A tryptophan in a surface loop marked the site studied on the target, a glutathione peroxidase from Alphaproteobacteria. The starting design was a 65-residue minibinder that met this site with two helices.

Target sequence: MIRLTRRSFASALAILPAATVLTRAGSAQAVPAFQFESIDGGQYDLSDWAGRPILVVNTASMCAYTPQYDQLQALHETYGPRGLVVLAVPSDDFAQEFDSEDEVAEFCDLNFNLTLPMTTITRVRSPDAHPFFAWLDQEYGVRPGWNFNKVLLGPDGRLVEHFGSATRPMGRRMRSRIESLLNT

Starting binder sequence: DDDLDEILDDFLDFLDDIQIELNETYLDAIAGDFSEREKRRFRQILMAAENFLIDIADIIDEAQQ

A model of the two together, with the target as the first chain:
């Protein structure tokens, strides 16, 4: 009696590989794959930084806010060992950047001694925005309003917060948010 | 303290709103039919206004430390 029903449920155990349902590979959510060209050659893919918070900053070399590069580098040095990625994305969309990557790279190396990752000159405004910025706009209604806007992504690749130009990279507001993500 | 920081963060958001209005005005101005000298003047005005906003942001940052 009991063996009959349990053997029948043992046949149902053959569908236990539906326990593979529990693979819920969805829990392996990856940072969206967005590629940028590196100003030093090669490419970045944001999905390679899955599990790390990522601060993406659209920049320019000849802006009143350009001294914020020092603070971006300070974030990179302070929080990089703890997992933060700081990615600078130079853009001429606000008409305050050099025309060439060589000029941007030389300017940044000589004036700010940057070691943080930096892309080639990139479009950040619609309609021609790089896919990452188009995605931010489509998914979150977030777009850079000016140079040195900051977008903080969590370890899961979701938008945590967008900061305008006036919010300083090493200010309390920024550091508090970064610390929160790193102390989880 | 948390109440102070919230108010100071509201001021930062307000500075960002001001920056956006400056940007829109500036970009409209340089897209217009003006001389290069006039466009350089527009940039000087923008930079002066931005430096004022940066000075305010520096005061806020100091108050939050």
């Amino acid at each position: 009696m009991i063996r009959l029903t349990r053997r029948s449920f043992a046949s149902a155990l053959a569908i236990l590989p539906a326990a593979t349902v529990l693979t819920r590979a969805g829990s392996a959510q990856a940072v969206p794959a967005f590629q940028f060209e590196s100003i030093d050659g090669g490419q970045y893919d944001l999905s390679d930084w899955a599990g790390r918070p990522i601060l993406v900053v659209n920049t320019a070399s000849m802006c009143a806010y350009t001294p914020q590069y020092d603070q971006l580098q300070a974030l990179h040095e302070t929080y990089g060992p703890r997992g933060l990625v700081v990615l600078a994305v130079p853009s001429d969309d606000f008409a305050q950047e050099f025309d060439s990557e060589d000029e941007v790279a030389e300017f940044c190396d000589l004036n700010f001694n940057l070691t943080l990752p930096m892309t080639t000159i990139t479009r950040v405004r619609s309609p021609d925005a790089h896919p990452f910025f188009a995605w931010l706009d489509q998914e979150y209604g977030v777009r850079p309003g000016w140079n040195f806007n900051k977008v903080l992504l969590g370890p899961d690749g979701r938008l945590v917060e967008h900061f305008g130009s006036a919010t300083r990279p090493m200010g309390r507001r920024m550091r508090s948010r970064i610390e929160s993500l790193l102390n989880t | 303290d948390d109440d102070l920081d919230e108010i100071l963060d509201d001021f930062l958001d307000f500075l960002d709103d001001i920056q956006i209005e400056l940007n829109e005005t500036y970009l409209d101005a340089i897209a217009g039919d003006f001389s290069e000298r006039e466009k350089r003047r527009f940039r000087q005005i923008l930079m002066a206004a931005e430096n004022f906003l940066i000075d305010i942001a520096d005061i806020i940052d100091e108050a939050q430390q």

All structures and binding outcomes described here were computed, not measured. Each candidate was made by editing the reference, the best binder up to that point, and was compared with it.

## Candidate 1: Asp5 and Asp13

The edits were aspartate 5 to glutamate and aspartate 13 to glutamate, in the first helix, where the aspartates formed salt bridges with target Arg172 and Arg173, respectively. The variant was predicted to bind less strongly. Glu13 kept its bridge, but Glu5 only grazed target Arg172, and binder Asp9 lost its bridge to that arginine. The longer side chains may have misplaced their charges, though neither edit could be blamed alone.

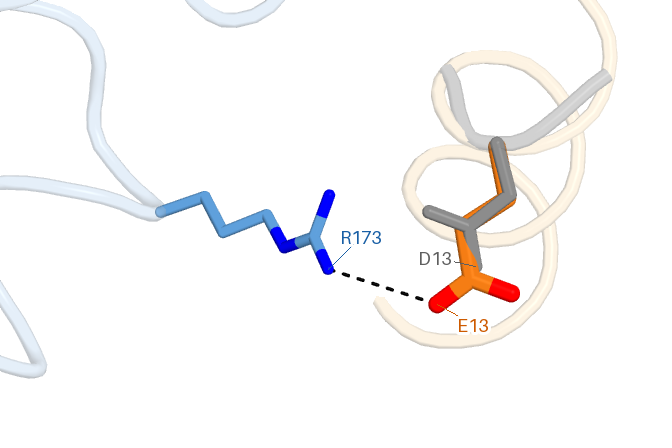
Aspartate 13 to glutamate beside target Arg173, with the old side chain gray, the new one orange and the target blue. Only one of the repeated predictions is pictured each time, with dashes for its possible hydrogen bonds; only those that persist from model to model count as bonds in the text.

## Candidate 2: Asp13

Aspartate 13 to methionine replaced the acid paired with target Arg173. Predicted binding went down. Methionine hardly reached the arginine, and the lost charge pairing was the likely cost.

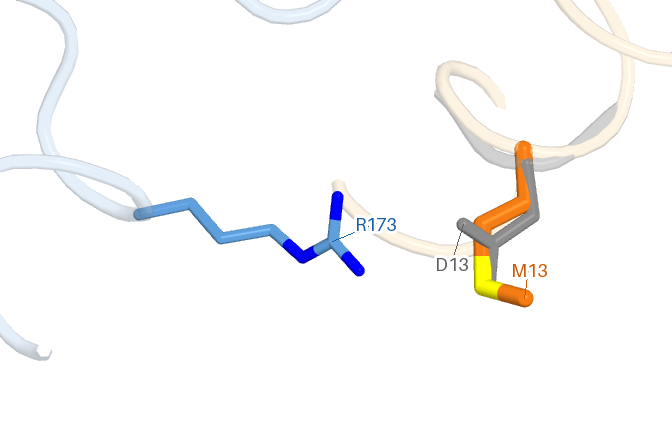
Aspartate 13 to methionine, with target Arg173.

## Candidate 3: Asp61

Aspartate 61 to leucine changed a second-helix residue that lay against target Arg168 in a salt bridge. Carrying this edit, the binder was expected to attach less firmly. Leucine kept the contact without the charge, and a new hydrogen bond from binder Glu50 to the backbone of target Ala64 apparently did not compensate.

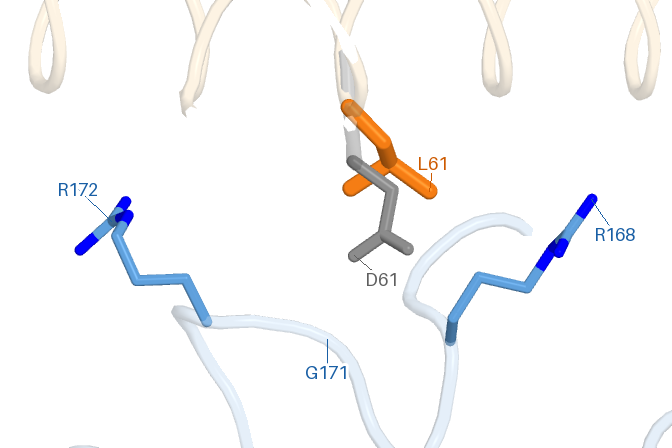
Aspartate 61 to leucine, with target Arg168, Gly171 and Arg172.

## Candidate 4: Ile54

Isoleucine 54 to valine shortened a second-helix side chain resting on target Ala64 and Tyr65. The variant was predicted to bind more strongly and became the reference. Valine kept both contacts, while binder Glu50 gained a hydrogen bond to the backbone of target Ala64 and packing against target Trp146. Removing a carbon may have let this neighbor, one helical turn away, settle closer.

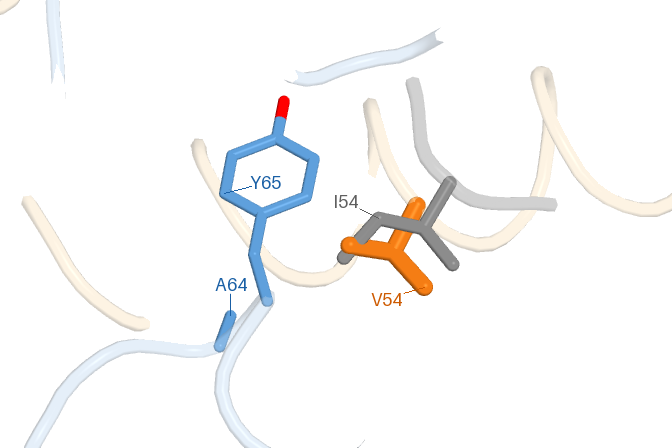
Isoleucine 54 to valine, with target Ala64 and Tyr65.

## Candidate 5: Asp16

Aspartate 16 to phenylalanine replaced a first-helix residue that touched target Gly164 and hydrogen-bonded to the backbone of target Ser165 and Ala166. Computed binding went down sharply. The ring lay along target His162, Phe163 and Gly164 without those bonds. A carboxylate can accept hydrogen bonds from a loop's backbone amides, and nonpolar contact seemed a poor substitute.

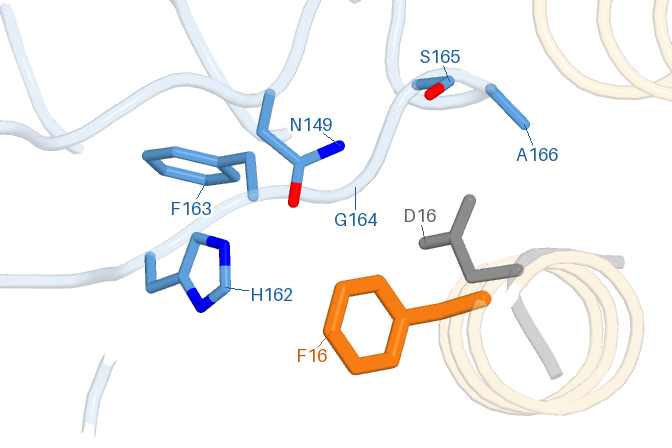
Aspartate 16 to phenylalanine, with target Asn149 and His162 through Ala166.

## Candidate 6: Leu12 and Asp16

Leucine 12 to proline was combined with aspartate 16 to threonine. The leucine had rested on target Ala166, in the loop that the aspartate held. The binder was expected to attach far less firmly. Pro12 and Thr16 merely brushed target Arg173 and Gly164, respectively, and binder Asp5, Asp9 and Gln64 lost packing against the target's arginines. Proline may have distorted the helix, but its effect could not be separated from the lost hydrogen bonds.

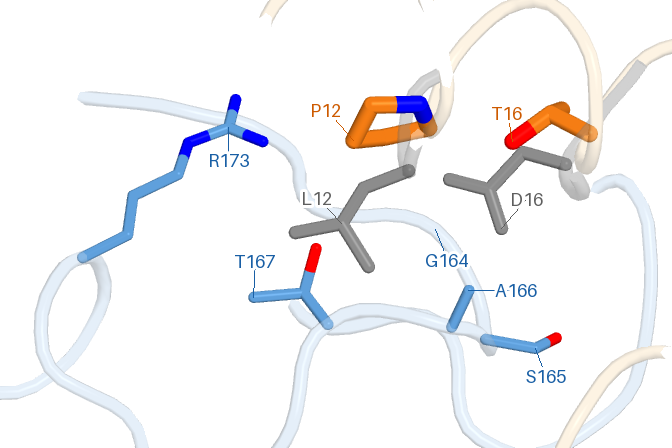
Leucine 12 to proline and aspartate 16 to threonine, with target Gly164 through Thr167 and Arg173.

## Candidate 7: Gln19

Glutamine 19 to valine altered a first-helix residue that contacted target Tyr65 and Trp146 and hydrogen-bonded to the tyrosine. The variant was predicted to bind less strongly. Valine still touched both aromatic residues, which pointed to the missing hydrogen bond as the cause.

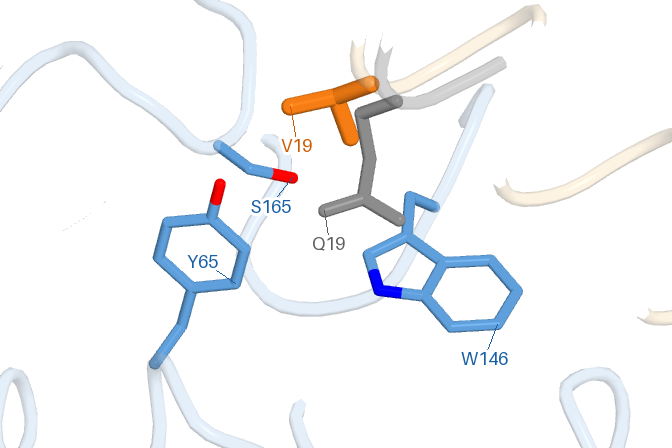
Glutamine 19 to valine, with target Tyr65, Trp146 and Ser165.

## Candidate 8: Asp5 and Met47

Aspartate 5 to asparagine came with methionine 47 to phenylalanine. The aspartate had paired with target Arg172, and the methionine, in the second helix, had touched target Ala64. Modelled binding went up, and both edits entered the reference. Asn5 stayed against the arginine without a salt bridge, Phe47 covered target Cys63 and Ala64, and binder Tyr26 gained a hydrogen bond to the backbone of target Ala95. The ring's broader contact plausibly helped, though this candidate did not isolate it.

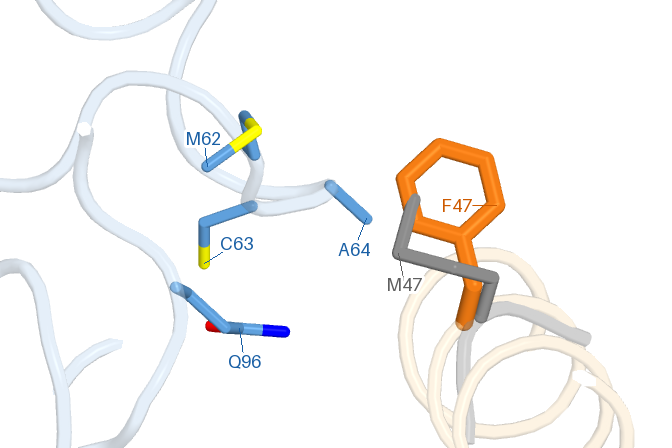
Methionine 47 to phenylalanine, with target Met62, Cys63, Ala64 and Gln96.

## Candidate 9: Asn51

Asparagine 51 to isoleucine changed a second-helix residue in faint contact with target Ala64. With it, the binder was expected to attach less firmly. Isoleucine's contact was equally faint, so the contacts did not explain the decline.

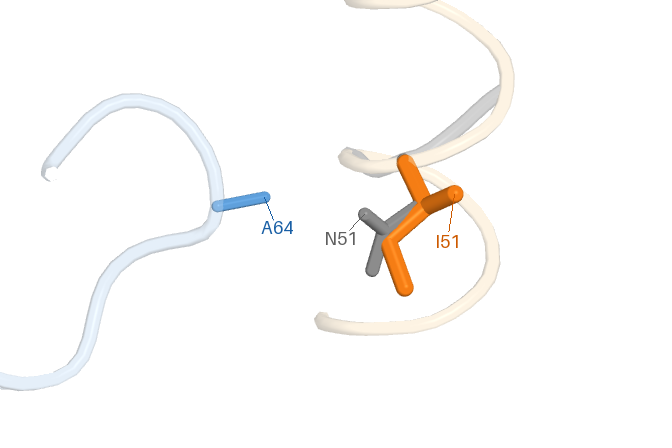
Asparagine 51 to isoleucine, with target Ala64.

## Candidate 10: Phe14

Phenylalanine 14 to valine affected a first-helix residue with no lasting target contact. The variant was predicted to bind about as strongly, and the reference stood. Valine also stayed clear of the target, which probably explained the tolerance.

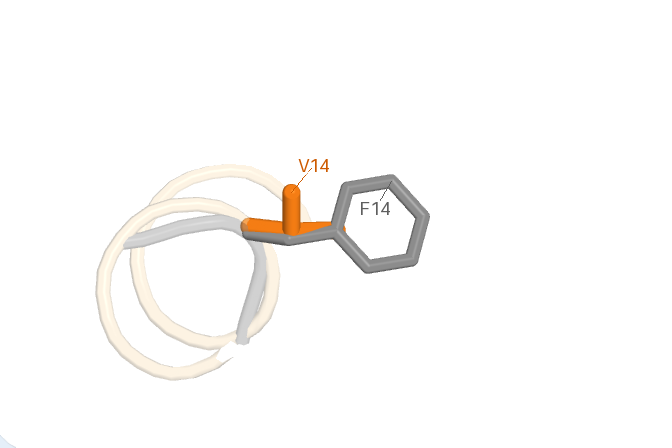
Phenylalanine 14 to valine, with no target residue near enough to draw.

## Candidate 11: Asp9

Aspartate 9 to asparagine neutralized a first-helix residue that bridged to target Arg172 and lay against target Arg173. Predicted binding stayed roughly level, and the edit was not kept. Asparagine retained only the contact with target Arg173, suggesting that this salt bridge contributed little.

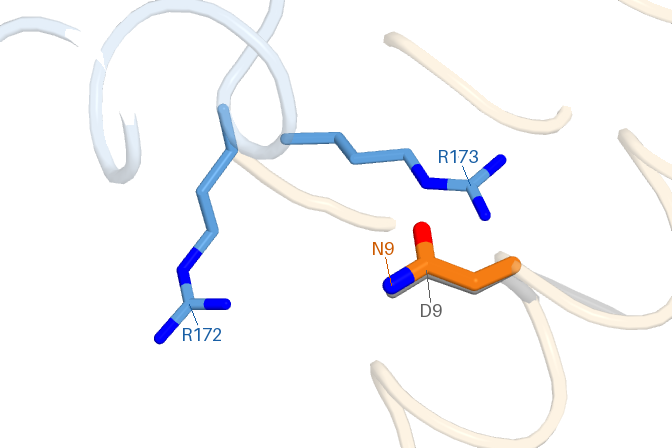
Aspartate 9 to asparagine, with target Arg172 and Arg173.

## Candidate 12: Leu27

Leucine 27 to isoleucine reshaped a first-helix side chain nestled against target Phe94 and Trp146. The edited binder was expected to attach less firmly. Isoleucine reached only the phenylalanine, and the binder also lost its Asp9 salt bridge and Tyr26 hydrogen bond. Branching nearer the backbone probably drew the side chain away from the tryptophan.

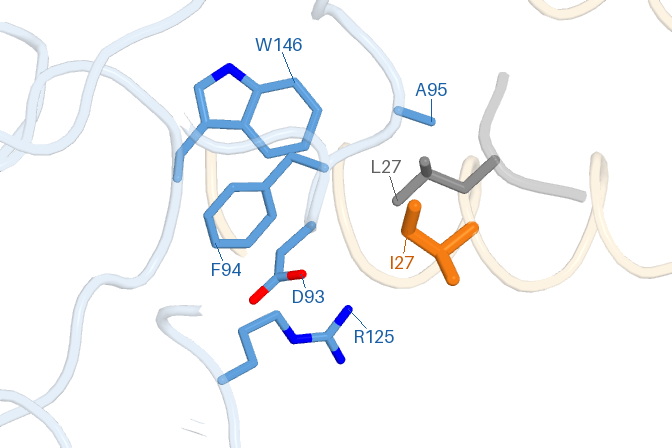
Leucine 27 to isoleucine, with target residues including Phe94, Ala95 and Trp146.

## Candidate 13: Leu12 and Ala57

Leucine 12 to histidine and alanine 57 to glycine changed residues that met target Ala166 from opposite helices. The variant was predicted to bind much less strongly. His12 hydrogen-bonded to that alanine's backbone, Gly57 made no stable contact, and binder Asp9 and Gln64 lost packing against target Arg173 and Arg172, respectively. Loss of nonpolar cover around the alanine was a likely cause, to which either edit could have contributed.

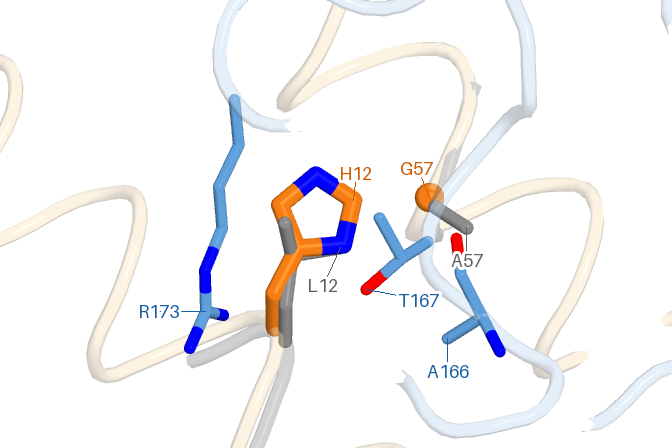
Leucine 12 to histidine and alanine 57 to glycine, with target Ala166, Thr167 and Arg173.

## Candidate 14: Asn23

Asparagine 23 to glycine removed a first-helix side chain that hydrogen-bonded to the backbone of target Gly145 and leaned on target Trp146. Computed binding went up greatly, and this candidate became the reference. Glycine scarcely met the tryptophan, but binder Glu24 gained a salt bridge with target Arg125. Binder Tyr26 lost its hydrogen bond and its tryptophan contact, and binder Glu50 lost packing against target Ala64. Removing bulk may have let the helix seat better, outweighing these losses.

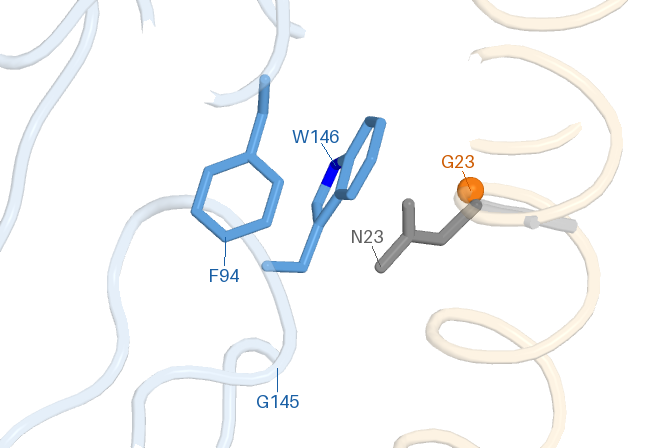
Asparagine 23 to glycine, with target Phe94, Gly145 and Trp146.

## Candidate 15: Ile30

Isoleucine 30 to leucine changed a first-helix residue that just skimmed target Ala95. The binder was expected to attach with about equal firmness, and the edit was dropped. Leucine remained peripheral. Binder Tyr26 gained a backbone hydrogen bond to target Ala95 and contacts with target Ala95 and Trp146, which apparently added little.

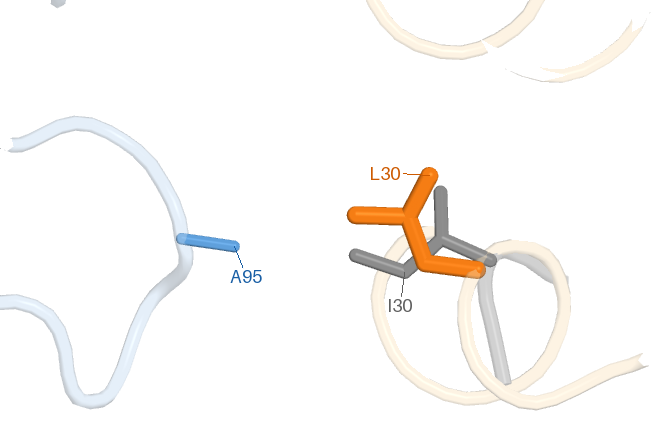
Isoleucine 30 to leucine, with target Ala95.

## Candidate 16: Asn5

Asparagine 5 to aspartate restored the original residue where asparagine had rested against target Arg172. The variant was predicted to bind about as strongly, so Asn5 remained. The salt bridge returned without evident benefit, implying that Phe47 had supplied the gain in candidate 8.

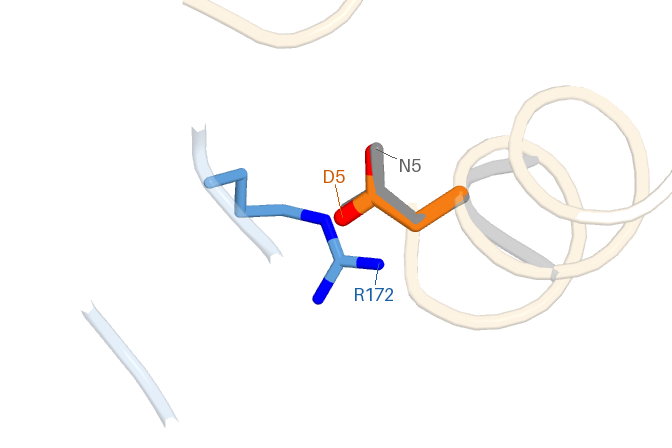
Asparagine 5 to aspartate, with target Arg172.

## The final design

Candidate 14 was the best overall, with a confidently modelled interface and far better predicted binding than the start. It carried aspartate 5 to asparagine, asparagine 23 to glycine, methionine 47 to phenylalanine and isoleucine 54 to valine.

Final binder sequence: DDDLNEILDDFLDFLDDIQIELGETYLDAIAGDFSEREKRRFRQILFAAENFLVDIADIIDEAQQ

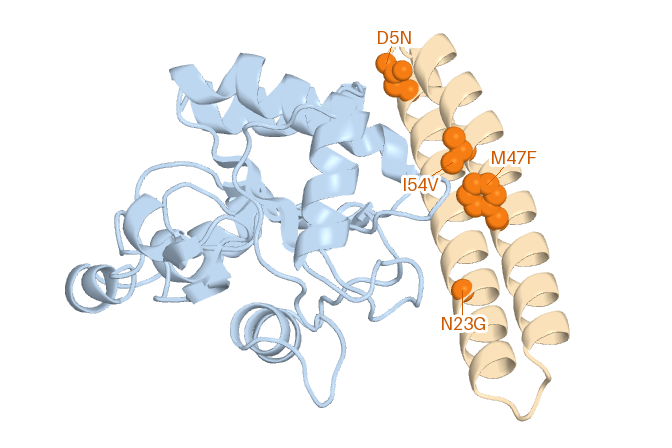
The final complex, with the target pale blue, the binder pale orange and side chains that differ from the start as orange spheres.

## What the target wants from a binder

The predictions favored specific polar anchors on the binder: Asp16 for the backbone of target Ser165 and Ala166, Gln19 for target Tyr65, and Asp13 and Asp61 for target Arg173 and Arg168. Nonpolar replacements fared worse at each, especially position 16, whereas the charge at either 5 or 9 was dispensable. Binder Glu50 hydrogen-bonded to target Ala64, Gln96 and Trp146, and binder Glu24 paired with target Arg125, though neither was tested by an edit.

Elsewhere, the predictions favored side chains sized to fit: phenylalanine at 47 over target Cys63 and Ala64, valine at 54 beside target Tyr65, and leucine at 27 with glycine at 23 near target Trp146. They argued against isoleucine at 27 or 51 and, from paired edits only, against lengthening the acids at 5 and 13 or disturbing binder Leu12 and Ala57 around target Ala166.